A single histidine stood among the tyrosines, aliphatic side chains and scattered polar residues of a mostly helical site on nucleoside 2-deoxyribosyltransferase from Micromonospora. The binder designed against it was a nanobody. All structures were computed, and every verdict on binding came from a predicted score for the interface, never from a measurement.

Target sequence: MTTRLTITLCGSLTRAGRDLTRVHRALALAGHLVHAPTPPLPGEPTPTPEQYANLVLRHHAAIRRSDLVIAICPDGEPGDATRSEMAYAQLVGRHTRWAYDIDALLVDIAAGRLDQTEVPA

Starting nanobody: QVKLQESGGGLVQPGGSLRLSCASSVPVSDLIFMGWYRQAPGKQRELVAGIYPTGQAGYADSVKGRFTISRDDAKNTVFLQMNSLTTEDTAVYYCNALRLENGELKMYWGQGTQVTVSS

This is the structural model for those sequences.
Amino acid sequence: MTTRLTITLCGSLTRAGRDLTRVHRALALAGHLVHAPTPPLPGEPTPTPEQYANLVLRHHAAIRRSDLVIAICPDGEPGDATRSEMAYAQLVGRHTRWAYDIDALLVDIAAGRLDQTEVPA
Amino acid sequence: QVKLQESGGGLVQPGGSLRLSCASSVPVSDLIFMGWYRQAPGKQRELVAGIYPTGQAGYADSVKGRFTISRDDAKNTVFLQMNSLTTEDTAVYYCNALRLENGELKMYWGQGTQVTVSS
């Protein structure tokens, strides 16, 4: 069993939601602690600005607790929220990884190769 | 549409100070997160300071203790006070804001202001 990491996932729920789920499950099965974006329920009203600020603060708090932050971006075109979250991860000194080839990431997870990157203290 | 305009850049000697301003065309209280990025020649743009509507702030380790981000809601302006500047702080500094639009966050950028720290 590899070293357990605390990992935050970033990515567009609308454009990368399936891949977010695939990676989340693979990381959980590998024994990692994972925070991922919270999908809206079907028919849910648009969050108010205050409610959305709470989601941003919650996600930033998860980033601050993480060993590694992974952006899931299979189409190569990250959205503004993902770009901001990854910039925040670097601001607070967390290791970041951009995943464009999701199958390659899944292979790395299964092989325990996530701790091969240098993780800042 | 959010328009951001930076000012306050310039040439300064090592150890000096500058104060950058970012004026917003909308109330800064409507913006979910505002920050200052910088881009040095040959480097990628990096976030160096950010501030929430609550006034809570975060800083990159490279600027912590020397830079202070603050906001003035009455002036619709965010500031970056930069003290104890070194040549490593030379960069174009960009103001950035996140606004919630139709359930999605959208980034807005200023055009940038040059900061040059040189003997």

Numbering ran sequentially along each chain, without an antibody scheme, so each partner had its own Tyr52. At the start, the nanobody's Tyr52 hydrogen-bonded to that histidine, target His60, while CDR3 lay against target Tyr52, Asp80, Ala81 and Ser84. Each mutant was compared with the template, meaning the best nanobody up to that point.

The first mutant combined p.Gly58Gln, p.Leu98His, p.Leu100Asp and p.Leu105Arg. Gly58 in CDR2 had grazed target Leu91, and the CDR3 leucines had covered target Ser84, Tyr52 and Ala81. It was a far poorer predicted binder, with no reliable pose. Making so much of CDR3 polar probably weakened its hydrophobic face, though no single mutation could be blamed.

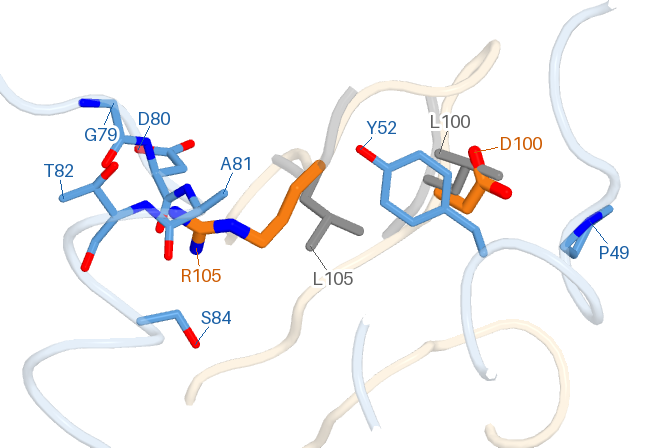
Mutations p.Leu105Arg and p.Leu100Asp, overlaid on the template's pose near target Tyr52 and Ala81, with old side chains gray, new ones orange and target residues blue. In every panel, a dashed line is a polar contact in that particular model; the text follows the consensus of the predictions, so the two can differ.

Next came p.Tyr52Phe with p.Leu105Ile. The nanobody's Tyr52 had lain against target Leu57 as well as His60, and Leu105 against target Tyr52 and Ala81. The pair was predicted to be damaging. Both replacements kept their packing and Phe52 reached target Tyr88, but the hydrogen bond was gone and nanobody Phe33 shifted from target His60 to Tyr88. Either the missing hydroxyl or the reshaped side chain at 105 could have been responsible.

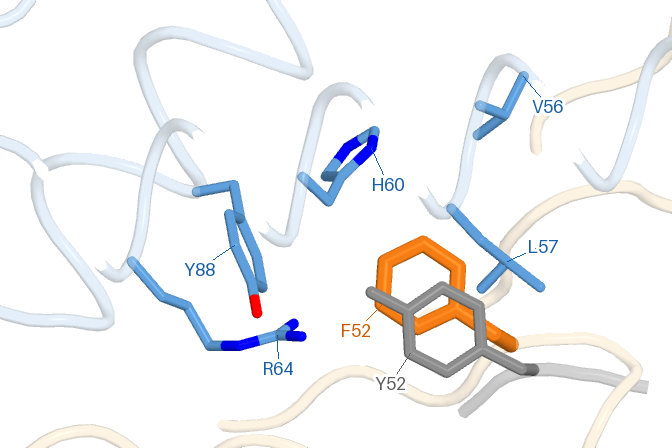
Mutation p.Tyr52Phe beside target Leu57, His60 and Tyr88.

On its own, p.Met107Ser shortened a CDR3 residue that had rested on target Asp80 and Ser84, with a backbone hydrogen bond to Asp80. The mutant was markedly inferior by the score and could not be placed confidently. Serine has the same backbone, so this template presumably depended on methionine's packing.

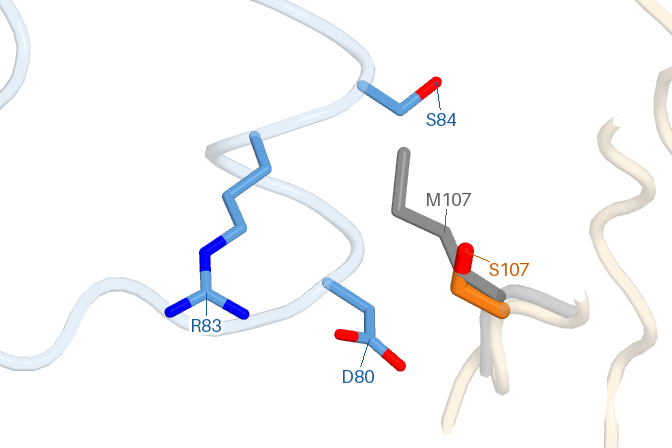
Mutation p.Met107Ser, overlaid on the template's pose by target Asp80, Arg83 and Ser84.

Mutations p.Leu100Ile and p.Lys106His altered a leucine lying on target Tyr52 and a lysine at the edge of target Asp80. Together they were predicted to be very harmful, and the pose became uncertain. Branching nearer the backbone or losing a positive charge near the aspartate might have explained it.

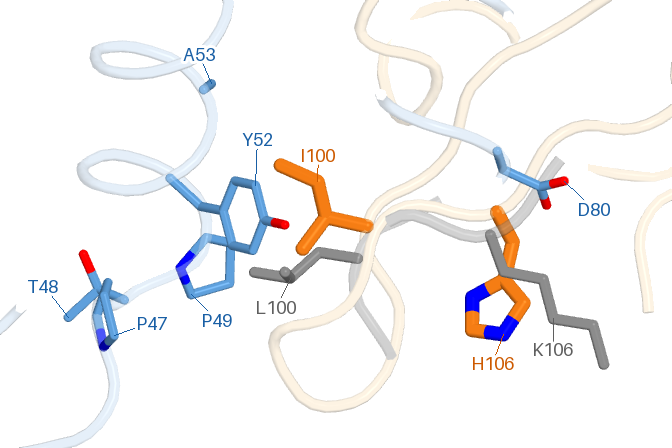
Mutations p.Leu100Ile and p.Lys106His with target Pro49, Tyr52 and Asp80.

Another CDR3 mutant carried p.Leu98Val, p.Leu100Gln, p.Gly103Asp and p.Lys106Arg. The leucines had met target Ser84 and Tyr52, Gly103 had brushed target Thr46 and Tyr52, and Lys106 had skimmed Asp80. A much poorer predicted binder resulted, without a dependable pose. Reduced hydrophobic cover and the loss of a flexible glycine were both plausible causes.

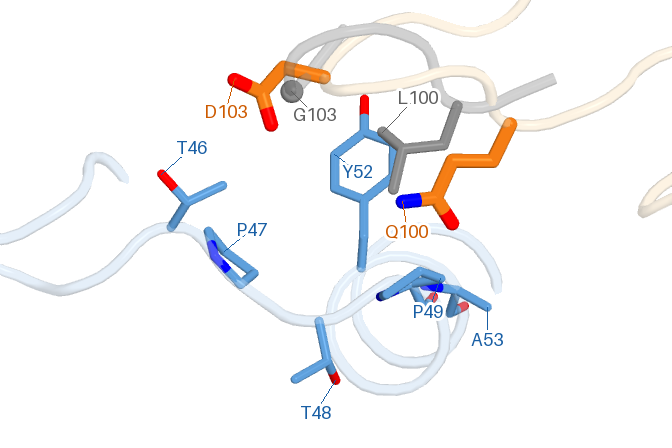
Mutations p.Leu100Gln and p.Gly103Asp near target Thr46, Pro49 and Tyr52.

Pairing p.Gly58Gln with p.Met107Asp changed the glycine near target Leu91 and the methionine on target Asp80 and Ser84. The score rated this mutant far inferior, and no convincing complex emerged. A carboxylate beside target Asp80 would be expected to repel it, although the glutamine may have contributed.

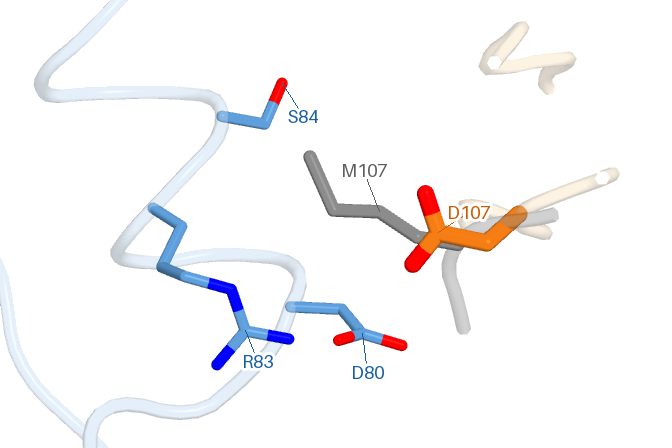
Mutation p.Met107Asp next to target Asp80, Arg83 and Ser84.

The set p.Ile32Leu, p.Tyr52Arg, p.Leu100Phe and p.Leu105Phe spanned all three CDRs. Ile32 had sat on target Ala53 and Val56, Tyr52 on target Leu57 and His60, and the leucines on target Tyr52, with Leu105 also reaching Ala81. It was predicted to be severely damaging. With no trustworthy pose, crowding by the new rings and arginine remained only a guess.

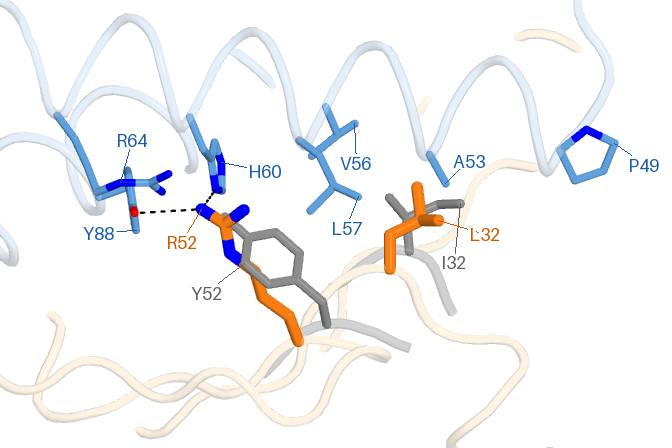
Mutations p.Tyr52Arg and p.Ile32Leu facing target Ala53, Val56, Leu57 and His60.

The single mutation p.Leu98Ile exchanged the side chain on target Ser84 for its isomer. This made a far poorer predicted binder, lacking any confident placement. Since size and hydrophobicity hardly changed, the position seemed sensitive to shape, perhaps to isoleucine's branch beside the backbone.

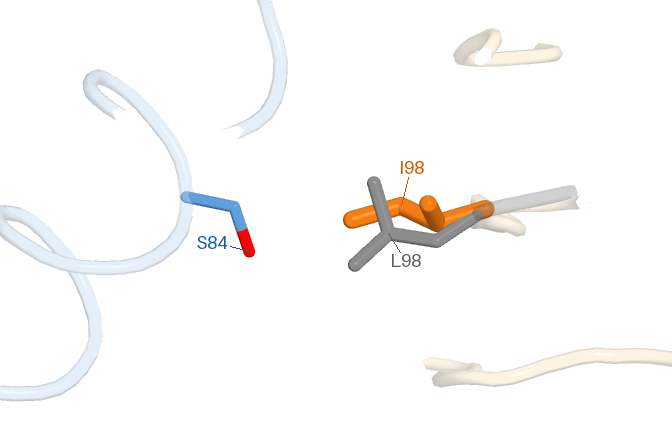
Mutation p.Leu98Ile beside target Ser84.

Mutations p.Tyr52Lys and p.Met107Ser replaced the ring on target Leu57 and His60 and the methionine on target Asp80 and Ser84. The combination was predicted to be strongly harmful and left the pose unresolved. The serine alone had done likewise in this template, so little could be learned about the lysine.

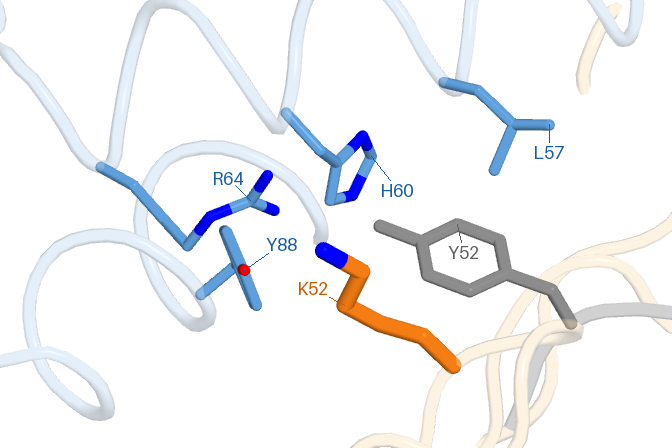
Mutation p.Tyr52Lys near target Leu57, His60 and Arg64.

With p.Leu100Tyr and p.Lys106Arg, the leucine on target Tyr52 became aromatic and the lysine bordering target Asp80 became arginine. This mutant was superior by the score and became the template. Tyr100 packed on target Pro47, Thr48, Pro49 and Tyr52 and hydrogen-bonded to the Pro47 backbone, while nanobody Phe33 gained target Tyr88. Arg106 still only skimmed the aspartate. Aromatic rings suit proline surfaces, but either mutation could have supplied the gain.

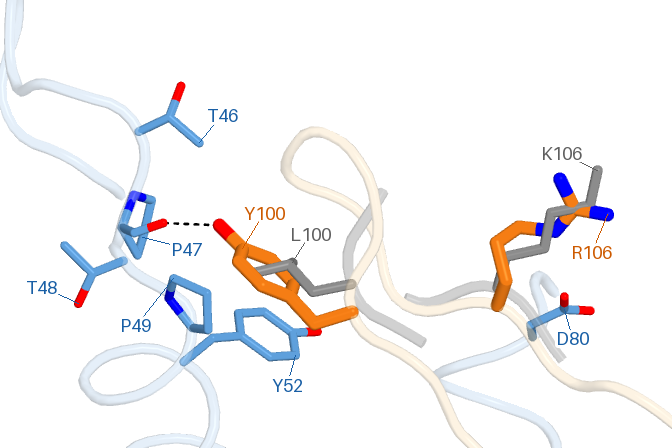
Mutations p.Leu100Tyr and p.Lys106Arg with target Pro47, Pro49, Tyr52 and Asp80.

On that template, p.Ile32Phe and p.Leu98Gln changed the residues covering target Ala53 and Val56, and target Ser84, respectively. They were predicted to be highly damaging, and no credible pose was found. The outcome was consistent with a need for leucine at 98, though the bulkier residue at 32 was another suspect.

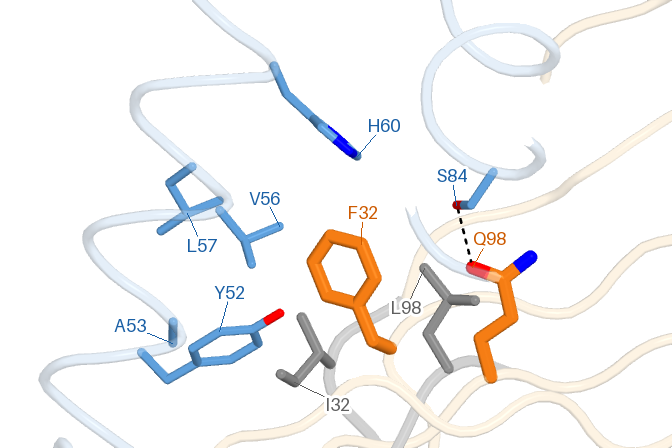
Mutations p.Ile32Phe and p.Leu98Gln near target Ala53, Val56 and Ser84.

In CDR2, p.Tyr52Ser and p.Tyr59Leu removed the ring bonded to target His60 and one that scarcely reached target Leu91. The mutant was a much poorer predicted binder. Ser52 merely grazed target Leu57, Leu59 stayed marginal, and nanobody Tyr100 lost target Thr48. Giving up the His60 contacts with nothing in exchange was a likely cost.

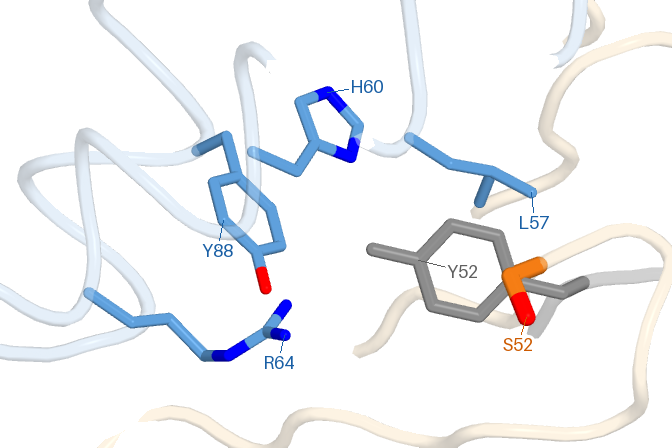
Mutation p.Tyr52Ser by target Leu57 and His60.

A further mutant joined p.Gly50Leu, p.Tyr100Leu, p.Arg106Gly and p.Met107Phe. Gly50 had been near target Leu91, Tyr100 on the target's Pro47 loop, Arg106 near Asp80, and Met107 on Asp80, Arg83 and Ser84. It was far inferior by the score, with no settled pose. It discarded both earlier substitutions and added bulk elsewhere, leaving several possible causes.

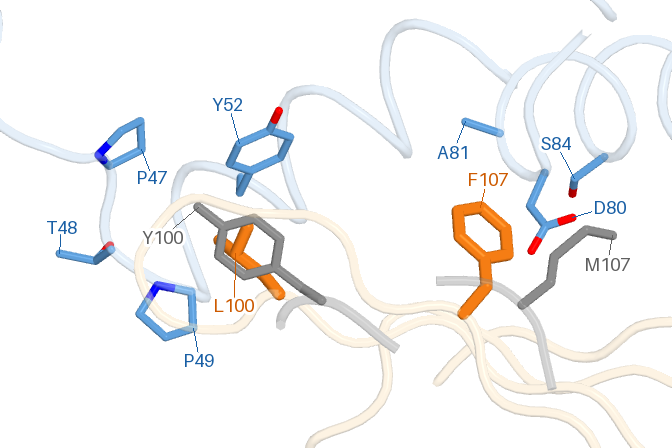
Mutations p.Tyr100Leu and p.Met107Phe with target Pro47, Tyr52, Asp80 and Ser84.

In CDR1, p.Phe33Ile took away a ring that had packed on target His60 and Tyr88. It was predicted to be advantageous and was carried forward. Ile33 only lightly touched target Val56, His60 and Ser84. Nanobody Pro53, however, gained target Ala53 and Val56, and nanobody Tyr52 gained target Tyr88 while losing Leu57 and its hydrogen bond to His60. The smaller side chain apparently let CDR2 settle differently, making that bond dispensable.

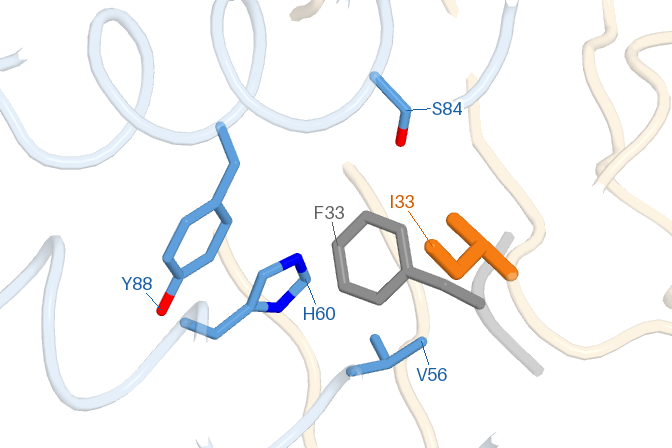
Mutation p.Phe33Ile among target Val56, His60, Ser84 and Tyr88.

The reversion p.Arg106Lys then changed only the residue at the fringe of target Asp80. It was predicted to be harmful. Lysine stayed just as peripheral, and nanobody Pro53 lost target Leu57. Arginine was thus preferred here, for reasons its contacts did not reveal.

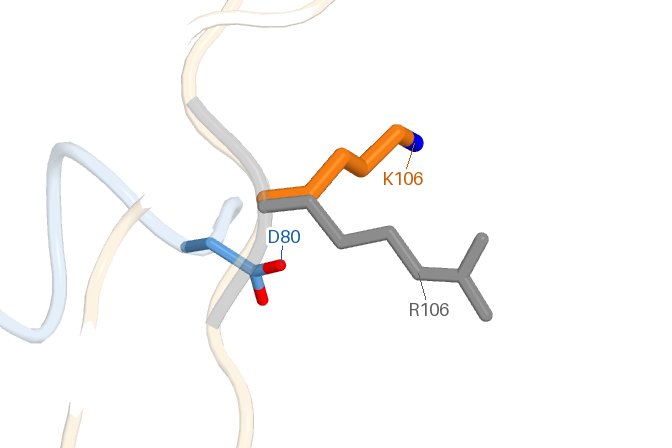
Mutation p.Arg106Lys beside target Asp80.

The next mutant brought together p.Tyr52Asp, p.Pro53Lys, p.Gly58Asp and p.Met107Ser. Tyr52 had covered target His60, Tyr88 and Leu91, and Pro53 target Ala53, Val56 and Leu57. Gly58 had hardly reached target Leu91, and Met107 had lain on Asp80, Arg83 and Ser84. This was a better predicted binder and took over as the template.

Asp58 hydrogen-bonded to target Tyr88 and packed on it, Leu91 and Val92. Asp52 rested on target Leu57, Lys53 made little contact, and nanobody Ile32 and Ile33 gained packing along the same helix. Ser107 kept the backbone bond to target Asp80. The new anchor at 58 may have offset the loss of methionine, so costly earlier, but no mutation in the set was isolated in this background.

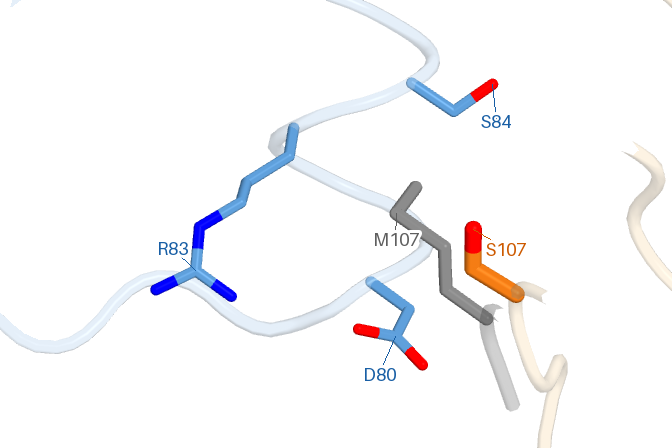
Mutation p.Met107Ser with target Asp80, Arg83 and Ser84.

Mutation p.Tyr100His put a smaller ring where tyrosine had packed on target Pro47, Pro49 and Tyr52 and bonded to the Pro47 backbone. It was predicted to be tolerated, scoring about the same, and the template kept tyrosine. His100 retained only target Tyr52, suggesting that the loop contacts contributed less than their appearance implied.

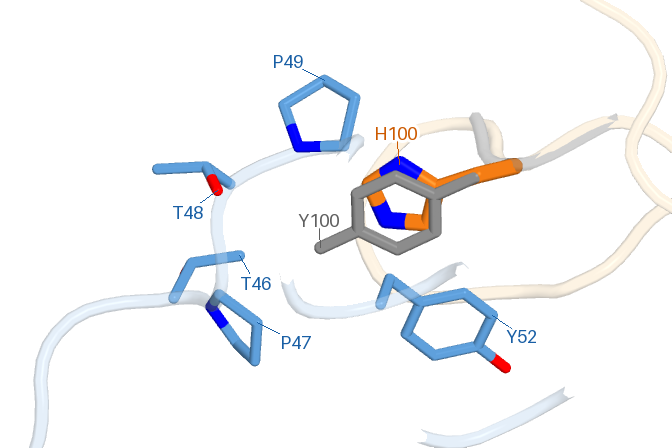
Mutation p.Tyr100His by target Pro47, Pro49 and Tyr52.

Mutations p.Ile32Trp, p.Asp58Trp, p.Tyr59Asn and p.Leu98Met were made together. Ile32 had met target Ala53 and Val56, Asp58 had bonded to target Tyr88, Tyr59 had brushed Leu91, and Leu98 had covered Ser84. The score placed the mutant far below the template. Trp32 reached target Pro49, Tyr52 and Ala53, Trp58 packed on His60, Tyr88 and Leu91 without the hydrogen bond, and Met98 added Asp80. Meanwhile nanobody Ile33 and Asp52 lost their packing, so the large rings may have displaced their neighbors.

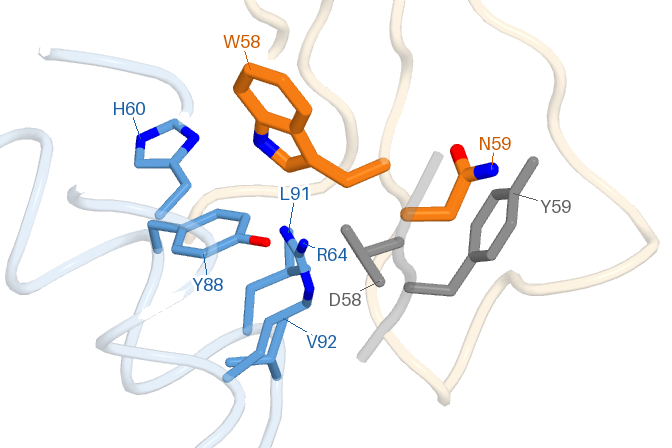
Mutations p.Asp58Trp and p.Tyr59Asn near target His60, Tyr88 and Leu91.

The combination p.Asp52Phe, p.Leu98Ser, p.Gly103Gln and p.Ser107Arg replaced residues that had touched target Leu57, Ser84, Thr46 and Tyr52 (faintly), and Asp80, in that order. It was predicted to be very damaging, and the nanobody docked differently. Phe52 lay on target His60, Ser84 and Tyr88, Ser98 barely reached Ala87 and Gln90, and Arg107 bonded to the Gln90 backbone. Changing both 98 and 107 plausibly released CDR3 from its original patch.

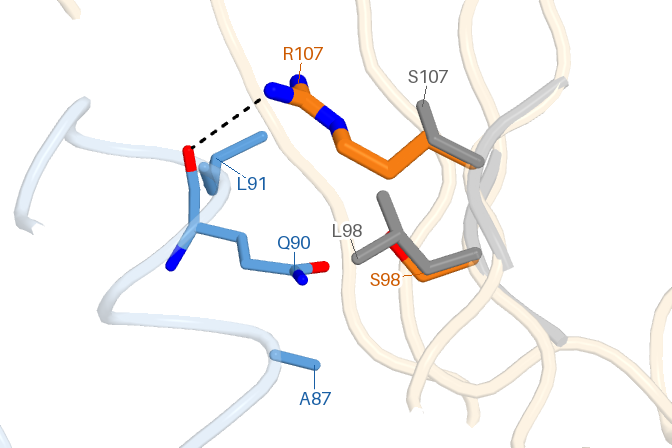
Mutations p.Ser107Arg and p.Leu98Ser near target Ala87, Gln90 and Leu91, with the template overlaid on the new pose.

The best design overall carried p.Phe33Ile, p.Tyr52Asp, p.Pro53Lys, p.Gly58Asp, p.Leu100Tyr, p.Lys106Arg and p.Met107Ser. It was a far better predicted binder than the starting nanobody, with a confidently modelled interface.

Final nanobody: QVKLQESGGGLVQPGGSLRLSCASSVPVSDLIIMGWYRQAPGKQRELVAGIDKTGQADYADSVKGRFTISRDDAKNTVFLQMNSLTTEDTAVYYCNALRYENGELRSYWGQGTQVTVSS

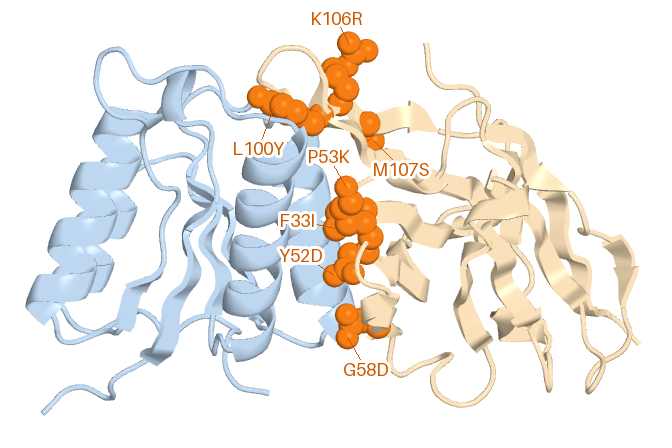
The final complex, with the target pale blue, the nanobody pale orange and side chains that differ from the start as orange spheres.

The predictions favored moderately sized aliphatic side chains at the center of this site: Ile32 and Ile33 against target Ala53, Val56 and His60, Leu98 on target Ser84, and Leu105 on target Tyr52, Val56 and Ala81. Framework Tyr37 and Leu47 covered the target's Ala87 and Leu91 patch but were never varied. Around that center, the preferred design had tyrosine at 100 on target Tyr52, where histidine served about equally, arginine at 106, a backbone bond from 107 to target Asp80, and Asp58 bonded to target Tyr88. A hydrogen bond to target His60 was not required.

The predictions argued against replacing Leu98, even with isoleucine, and against shortening Met107 without other changes. More tentatively, because these mutations came in groups, they disfavored large aromatics at 32 or 58, an acid at 107 facing target Asp80, and polar replacement of several CDR3 leucines at once.